# An antibody Fv against a cytochrome b5 heme-binding domain

Our target is a eukaryotic cytochrome b5 heme-binding domain-containing protein: MERRLGAVELSKYNGRDEAPIYISVKGVVYDCSAAAEFYGPGASYHVFAGKEVSRCLAKMLISDEEANAGWCNLTEEHREALDEWSAKYNEKYPVVGRFLPDDQFEERGAAMEP

Our starting Fv, with heavy (H:) and light (L:) chains each numbered sequentially, is: VH: EVQLQESGPSLVKPSQTLSLTCSVTGDSVKYPYWSWIRKFPGNKLEYMGYILFDEETGYHPSLKSRISITRDTSKNQHYLQLSSVTTEDTATYYCANTYHGYWGEGTLVTVSA VL: DIVLTQSPATLSVTPGDSVSLSCRASQSIRRRLHWYQQKSHESPRLLIKYASTLESGIPSRFSGSGSGTDFTLSINSVETEDFGMYFCQQNLELLVTFGGGTKLEIK

Backbone model:
């Protein structure tokens, strides 16, 4: 059985208090702890730690406002970019499990600019 | 809005290393992708390479042995180094984000003895 | 190595004319084709992204079409401010390429 993490549980894995760093891309949760220099507390890209970041990667925009929101309203071109990023994460980092969206995940994404 | 500005020498001697700085105003950490492009006399553009937020780089194959792109996020700066220059490297050099369409003003670098 | 071939190399027109500029890719780049304008002494300016999407702030007389290997930039009723260089760019991969450019000049 693969592990499933909702947004609240995922947020605990943000590198604080020596926790591992987990990041979700296309609903796959990766252990990115080896990249703490980028994602750890105080690091430039810590905003990704413990979050689902598919919208950010698809749009080539590192932003907390785009995290933890669905990406169904994105363009085909955005989804192609996301597939390329997903392949990079899968190549670099071990898989922990799957992201479990909350009830508002898709609605949040649909309300954002594609 | 993001603004980009190139700085560095306008004249470099053959065989030296060309070093340029791109300064980014605004929040450069929001963008995972930055690149360097040059325009030769005769209006030909050449994409030189890119750097990602995790410092992965990709370079034009013809430049791969002599190019380095690096960054310092604390200064909102990206850097180009091109070693062993010749007169064929005379060009206007731009830093850019070609995904979002941001370009610097460009800086002319002349390689001459 | 994705080659972008722009034609014509030079296009001479009178203000008010409508024109089309061509960009052809050596292999399919889907809709990952972008158009830039560069006037004398200026940096390139993004006009059209993803073949047909007009960038914010760009006049509606500019339009783009095409997919796969054949792409067109159209300017309806050229204005004097439109003269300069036009480049296509593909970003199917992060390591992008540019076309050789079309110079739009006054007749």
């Amino acid at each position: 059985m693969e592990r499933r993490l909702g947004a609240v549980e995922l947020s605990k894995y943000n590198g604080r208090d020596e926790a591992p760093i987990y990041i979700s891309v296309k609903g796959v949760v990766y252990d990115c702890s080896a990249a703490a220099e980028f994602y750890g507390p105080g690091a430039s890209y810590h905003v990704f730690a413990g979050k689902e970041v598919s919208r950010c990667l698809a749009k080539m925009l590192i932003s907390d406002e785009e995290a933890n929101a669905g990406w169904c309203n994105l363009t085909e071109e955005h989804r192609e970019a996301l597939d390329e990023w997903s392949a990079k994460y899968n190549e670099k980092y071990p898989v922990v499990g799957r992201f479990l969206p909350d009830d508002q995940f898709e609605e949040r994404g649909a309300a954002m600019e594609p | 809005e993001v603004q980009l500005q190139e700085s560095g020498p306008s004249l470099v001697k053959p065989s030296q290393t060309l070093s340029l700085t791109c300064s980014v105003t605004g929040d450069s950490v929001k963008y995972p992708y930055w690149s360097w492009i040059r325009k030769f006399p005769g209006n030909k553009l050449e994409y030189m390479g890119y750097i990602l937020f995790d410092e992965e780089t990709g370079y034009h194959p013809s430049l791969k042995s002599r190019i380095s792109i690096t960054r310092d996020t604390s200064k909102n700066q990206h850097y180009l180094q091109l070693s062993s220059v010749t007169t064929e490297d005379t060009a206007t050099y731009y830093c850019a984000n070609t995904y979002h369409g941001y370009w610097g003003e460009g800086t002319l670098v002349t390689v001459s003895a | 190595d994705i080659v972008l071939t722009q034609s014509p190399a030079t296009l001479s027109v009178t203000p008010g004319d409508s024109v089309s500029l061509s960009c052809r890719a050596s292999q399919s780049i889907r809709r990952r084709l972008h158009w830039y304008q560069q006037k004398s002494h200026e940096s390139p300016r993004l006009l059209i992204k993803y073949a047909s999407t007009l960038e914010s702030g760009i006049p509606s007389r500019f339009s783009g079409s095409g997919s796969g290997t054949d792409f067109t930039l159209s300017i309806n009723s050229v204005e004097t401010e439109d003269f300069g260089m036009y480049f296509c760019q593909q970003n199917l991969e992060l390591l992008v390429t540019f076309g050789g450019g079309t110079k739009l000049e006054i007749k």

Every structure and binding effect here comes from computation rather than measurement.

## Contacts from both chains

We begin with H:Asp54Ala, H:His100Tyr and L:Arg32Tyr together. H:Asp54 touches target Phe38 and forms a salt bridge with Lys92, and H:His100 hydrogen-bonds to the Met60 backbone. L:Arg32 lies against target Glu77 and pairs with Glu80 and Glu84. This mutant is predicted to perform far below the running best, our starting design. No reliable pose emerges. Losing complementary charges is a plausible cause, but we cannot single out one substitution.

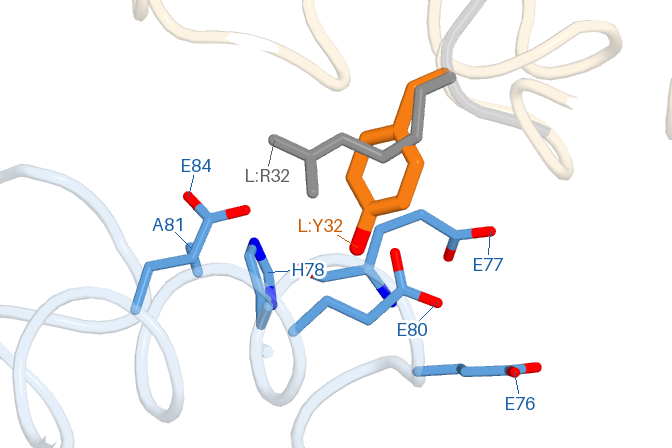
L:Arg32Tyr is overlaid on the earlier pose near target Glu77, Glu80 and Glu84, with the old side chain gray, the new one orange and target residues blue. Each close-up shows one of several predicted models, with close polar atoms joined by dashes; the description keeps to bonds found in a majority of the models.

Next is H:Pro32Gly, at a CDR-H1 proline that rests against target Met60, Ile62 and Trp85. The mutant is expected to stick far worse than the running best. Its placement becomes uncertain, probably because glycine both removes a nonpolar ring and loosens the loop.

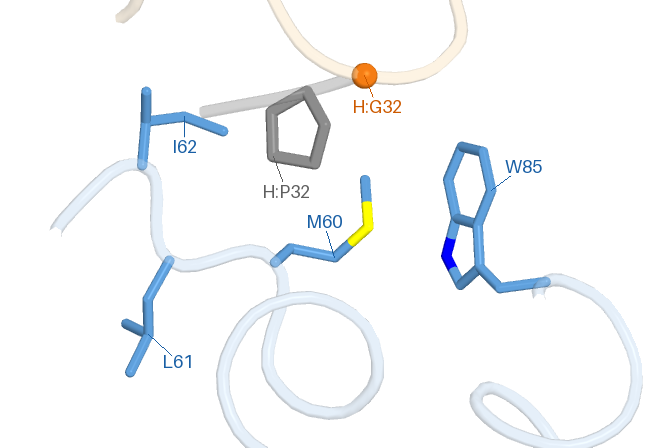
H:Pro32Gly is shown with target Met60, Leu61, Ile62 and Trp85.

Now we combine H:Tyr31Asp, H:Leu52Gln and L:Tyr50Leu, whose original side chains touch target Leu61, Trp85 and Glu77, respectively. Predicted affinity stands far below that of the running best, and no dependable pose is found. Both heavy-chain substitutions put polar groups against nonpolar partners, which may contribute.

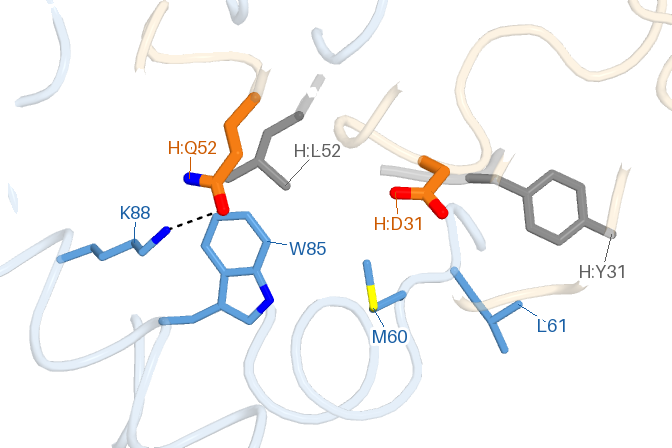
H:Leu52Gln and H:Tyr31Asp appear with target Met60, Leu61, Trp85 and Lys88.

## The light chain and the target's helices

L:Tyr50Asn replaces the CDR-L2 ring beside target Glu77. In the prediction it favors binding, so we carry it forward. Asparagine still touches Glu77, and H:Lys30 gains contact with target Leu61. A small amide may suit this acidic neighbor, though the contacts don't really explain the gain.

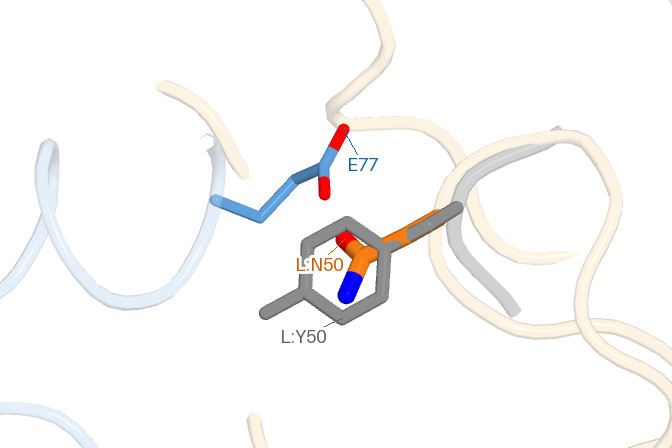
L:Tyr50Asn is shown beside target Glu77.

In CDR-L3, L:Glu93Phe changes a residue with no consistent target contact. This mutant is predicted to outperform the running best, and we keep it. The ring settles against target Ala81, Glu84, Trp85 and Lys88. That new packing apparently outweighs two losses: the salt bridge from L:Arg32 to target Glu84, and a hydrogen bond from H:Thr73 to target Ser44.

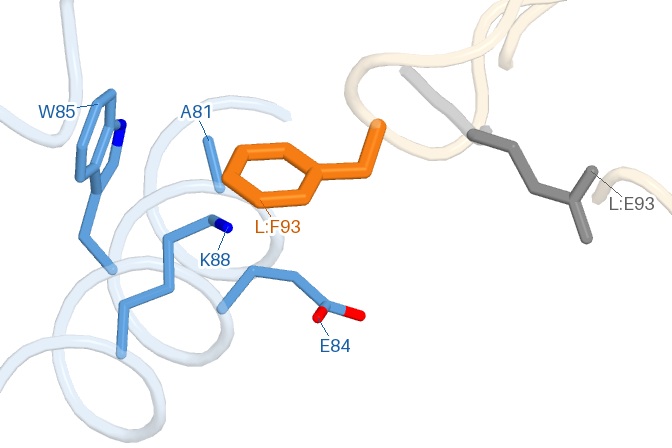
L:Glu93Phe appears with target Ala81, Glu84, Trp85 and Lys88.

L:Phe93Tyr adds a hydroxyl to that same ring on the target's helix. The modelled binder sticks far worse than the running best. Tyrosine only grazes target Glu84, suggesting that the site lacks room or a hydrogen-bond partner for the hydroxyl.

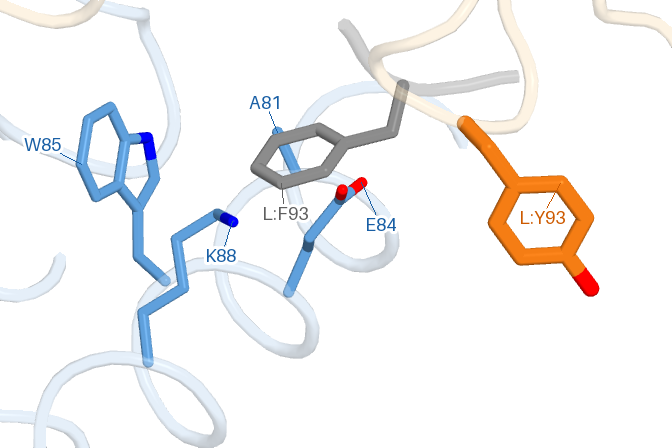
L:Phe93Tyr is shown with target Ala81, Glu84, Trp85 and Lys88.

## The binder's aromatic side chains

Now take H:Tyr31Gly, H:Phe53Arg and H:Tyr99Arg. H:Tyr31 touches target Leu61, H:Tyr99 touches Met60, and H:Phe53 sits among Tyr39, Tyr45, Ile62 and Trp85. Computed affinity falls far below that of the running best, with no convincing pose. Removing three rings and bringing two charges to largely nonpolar surfaces is probably too costly, though we cannot apportion the effect.

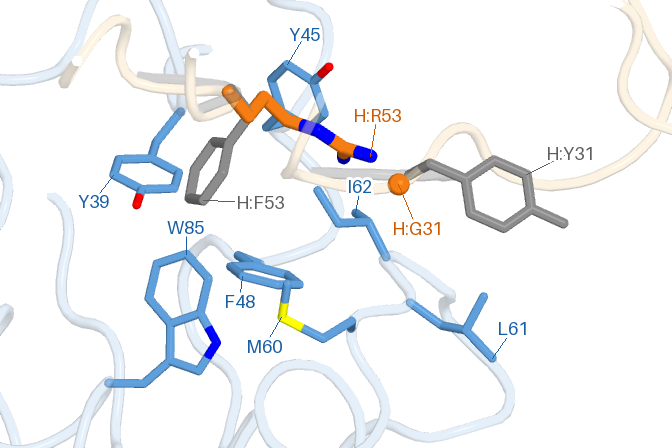
H:Phe53Arg and H:Tyr31Gly are overlaid on the earlier pose near target Tyr39, Tyr45, Leu61, Ile62 and Trp85.

H:Tyr33Gly removes another ring that lies against target Met60. It is predicted to strongly disfavor binding. Glycine makes no lasting contact, and L:Phe93 loses its packing on target Ala81, Glu84 and Trp85. So this tyrosine may help seat both chains.

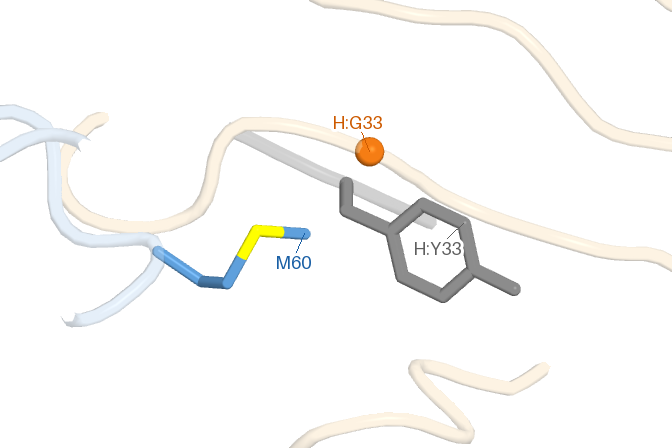
H:Tyr33Gly appears beside target Met60.

Our next mutant combines H:Phe53Tyr, L:Arg31Tyr and L:Phe93Tyr. H:Phe53 occupies the patch around target Tyr39 and Tyr45, L:Arg31 brushes Glu77, and L:Phe93 lies on the Trp85 helix. It is expected to perform far below the running best, and its pose is unresolved. L:Phe93Tyr alone already carries a large predicted penalty, so we learn little about the other two.

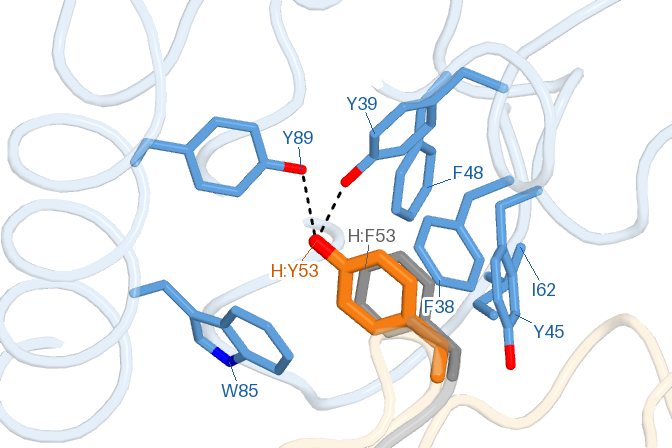
H:Phe53Tyr is shown among target Phe38, Tyr39, Tyr45, Ile62 and Trp85.

## The acidic stretch of CDR-H2

H:Glu55Trp replaces a glutamate that touches target Phe38 and sits near the like-charged Glu37. The mutant is predicted to stick far worse than the running best. No trustworthy pose remains to show us why. Any relief from repulsion may be outweighed by the difficulty of fitting a bulky indole.

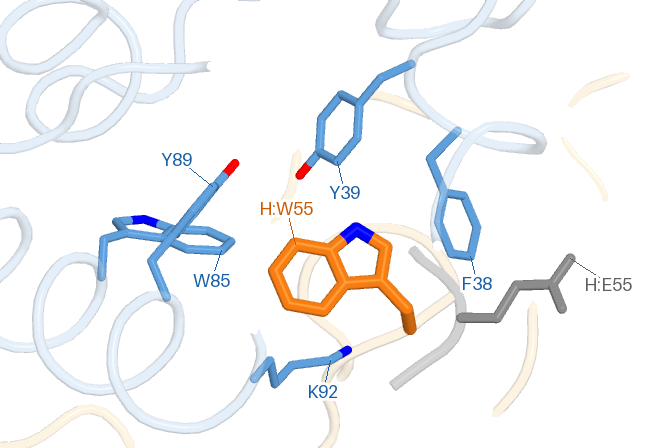
H:Glu55Trp appears with target Phe38, Tyr39, Trp85, Tyr89 and Lys92.

Next door, H:Asp54Asn neutralizes the residue that touches target Phe38 and pairs with Lys92. Predicted affinity stands below that of the running best. Asparagine keeps the Phe38 contact but loses the salt bridge, and H:Val29 slips off target Ser44. Since the shape hardly changes, the charge probably matters.

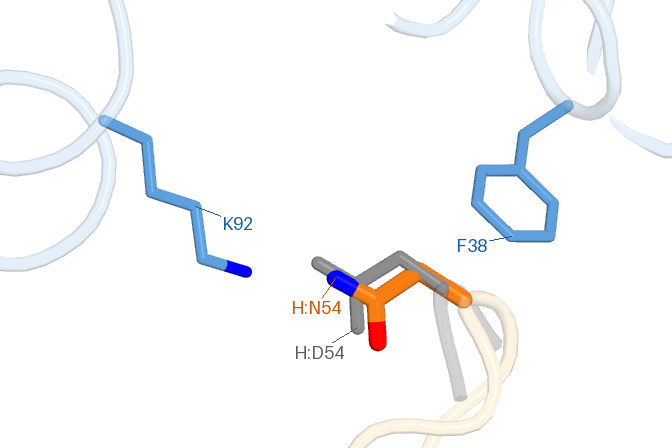
H:Asp54Asn is shown with target Phe38 and Lys92.

## Around target Tyr45, Leu61 and Trp85

We turn to H:Lys30Asn, H:Tyr31Pro and L:Arg31Leu. Both heavy-chain residues touch target Leu61, H:Lys30 also makes a backbone-to-backbone hydrogen bond with Ile62, and L:Arg31 skims Glu77. Together, the substitutions disfavor binding in the model.

Asparagine keeps the backbone bond and packs against target Ile62. Proline only grazes Tyr45, Met60 and Ile62, while leucine finds no stable partner. Elsewhere, H:Tyr99 gains target Lys59 and His78, and H:Phe53 trades Ile62 for Phe38, but H:Val29 loses Ser44 and Tyr45. Poorer CDR-H1 packing, including the lost Leu61 contacts, may explain the decline.

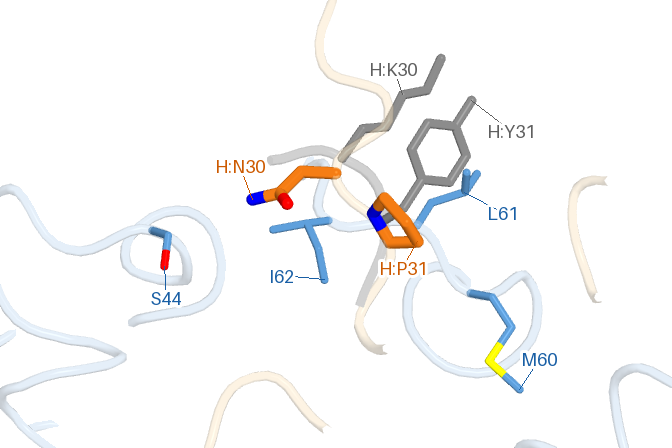
H:Lys30Asn and H:Tyr31Pro appear with target Ser44, Met60, Leu61 and Ile62.

Now consider H:Val29Leu, H:Tyr31Phe and H:Phe53Leu. The valine touches target Ser44 and Tyr45, the tyrosine touches Leu61, and the phenylalanine touches Tyr39, Tyr45, Ile62 and Trp85. This mutant is predicted to outperform the running best, and all three substitutions go forward.

H:Leu29 and H:Phe31 keep their partners, while H:Leu53 retains only target Tyr39 and Tyr45. In the framework, H:Arg71 now packs against Tyr45, and H:Thr73 regains its hydrogen bond to Ser44. The set may fit this target loop better, though no single substitution can take the credit.

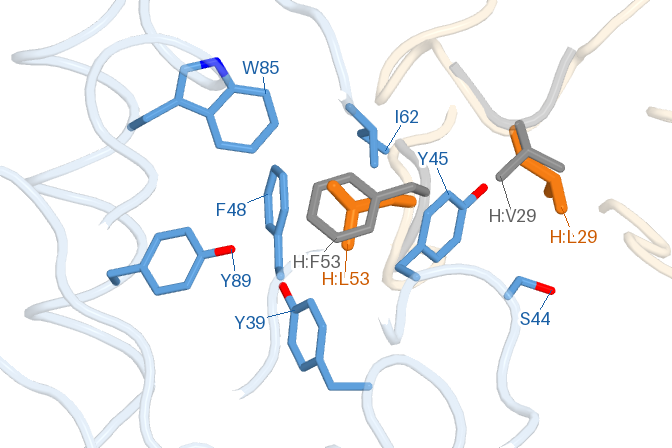
H:Phe53Leu and H:Val29Leu are shown with target Tyr39, Ser44, Tyr45, Ile62 and Trp85.

H:Leu52Lys changes a CDR-H2 residue lying against target Trp85 and Lys88. The mutant is expected to stick far worse than the running best, and it has no reliable pose. A positive charge beside Lys88, replacing nonpolar packing, is a likely reason.

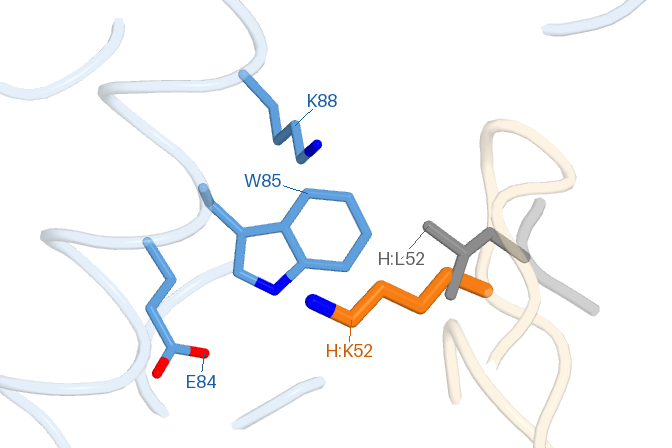
H:Leu52Lys appears with target Glu84, Trp85 and Lys88.

We revisit L:Phe93Tyr in this newer background, where the phenylalanine touches target Glu84, Trp85 and Lys88. Computed affinity stands far below that of the running best. Tyrosine holds no persistent contact, again suggesting that the hydroxyl is poorly accommodated.

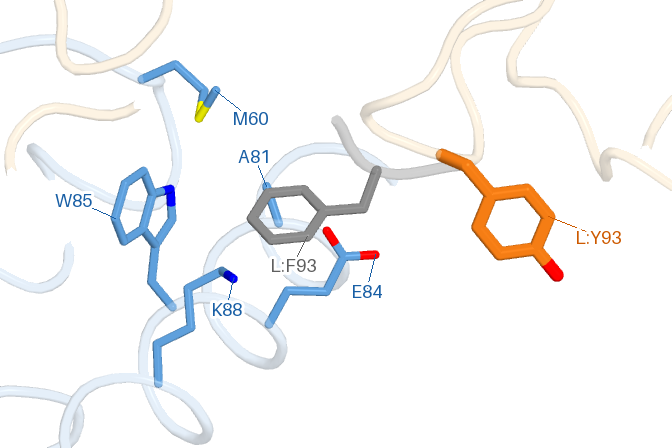
L:Phe93Tyr is shown with target Met60, Ala81, Glu84, Trp85 and Lys88.

## The whole interface

Our best design carries L:Tyr50Asn, L:Glu93Phe, H:Val29Leu, H:Tyr31Phe and H:Phe53Leu. It is predicted to bind far better than the starting Fv, with a confidently modelled interface.

Its sequence is: VH: EVQLQESGPSLVKPSQTLSLTCSVTGDSLKFPYWSWIRKFPGNKLEYMGYILLDEETGYHPSLKSRISITRDTSKNQHYLQLSSVTTEDTATYYCANTYHGYWGEGTLVTVSA VL: DIVLTQSPATLSVTPGDSVSLSCRASQSIRRRLHWYQQKSHESPRLLIKNASTLESGIPSRFSGSGSGTDFTLSINSVETEDFGMYFCQQNLFLLVTFGGGTKLEIK

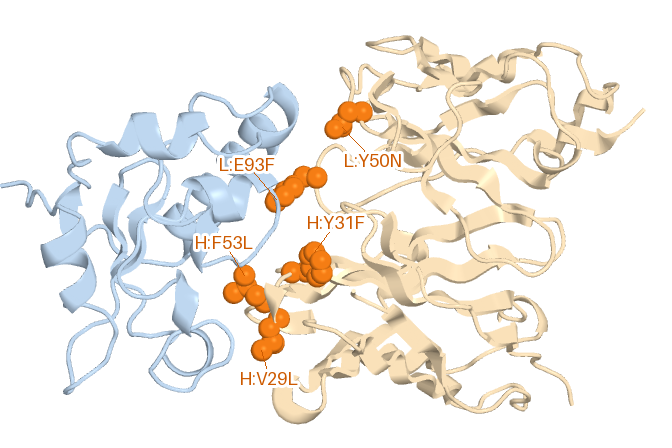
The final complex shows the target in pale blue, the binder in pale orange and the side chains that differ from the start as orange spheres.

So what does this target want? The predictions favor a nonpolar center, with H:Pro32 and H:Tyr33 against target Met60, and H:Leu52 and L:Phe93 against Trp85 and Lys88. As a set, they favor H:Leu29, H:Phe31 and H:Leu53 against target Tyr39, Tyr45 and Leu61. H:Lys30 and H:His100 add hydrogen bonds to the target's backbone.

Around that center, the favored design matches charges. H:Asp54 and H:Glu56 face the target's Lys88 and Lys92 patch, while L:Arg30, L:Arg31 and L:Arg32 face Glu77 and Glu80, with the small, polar L:Asn50 alongside.

The predictions argue against glycine at H:32 or H:33, lysine at H:52, a neutralized H:54, tryptophan at H:55 and even one added hydroxyl on the ring at L:93.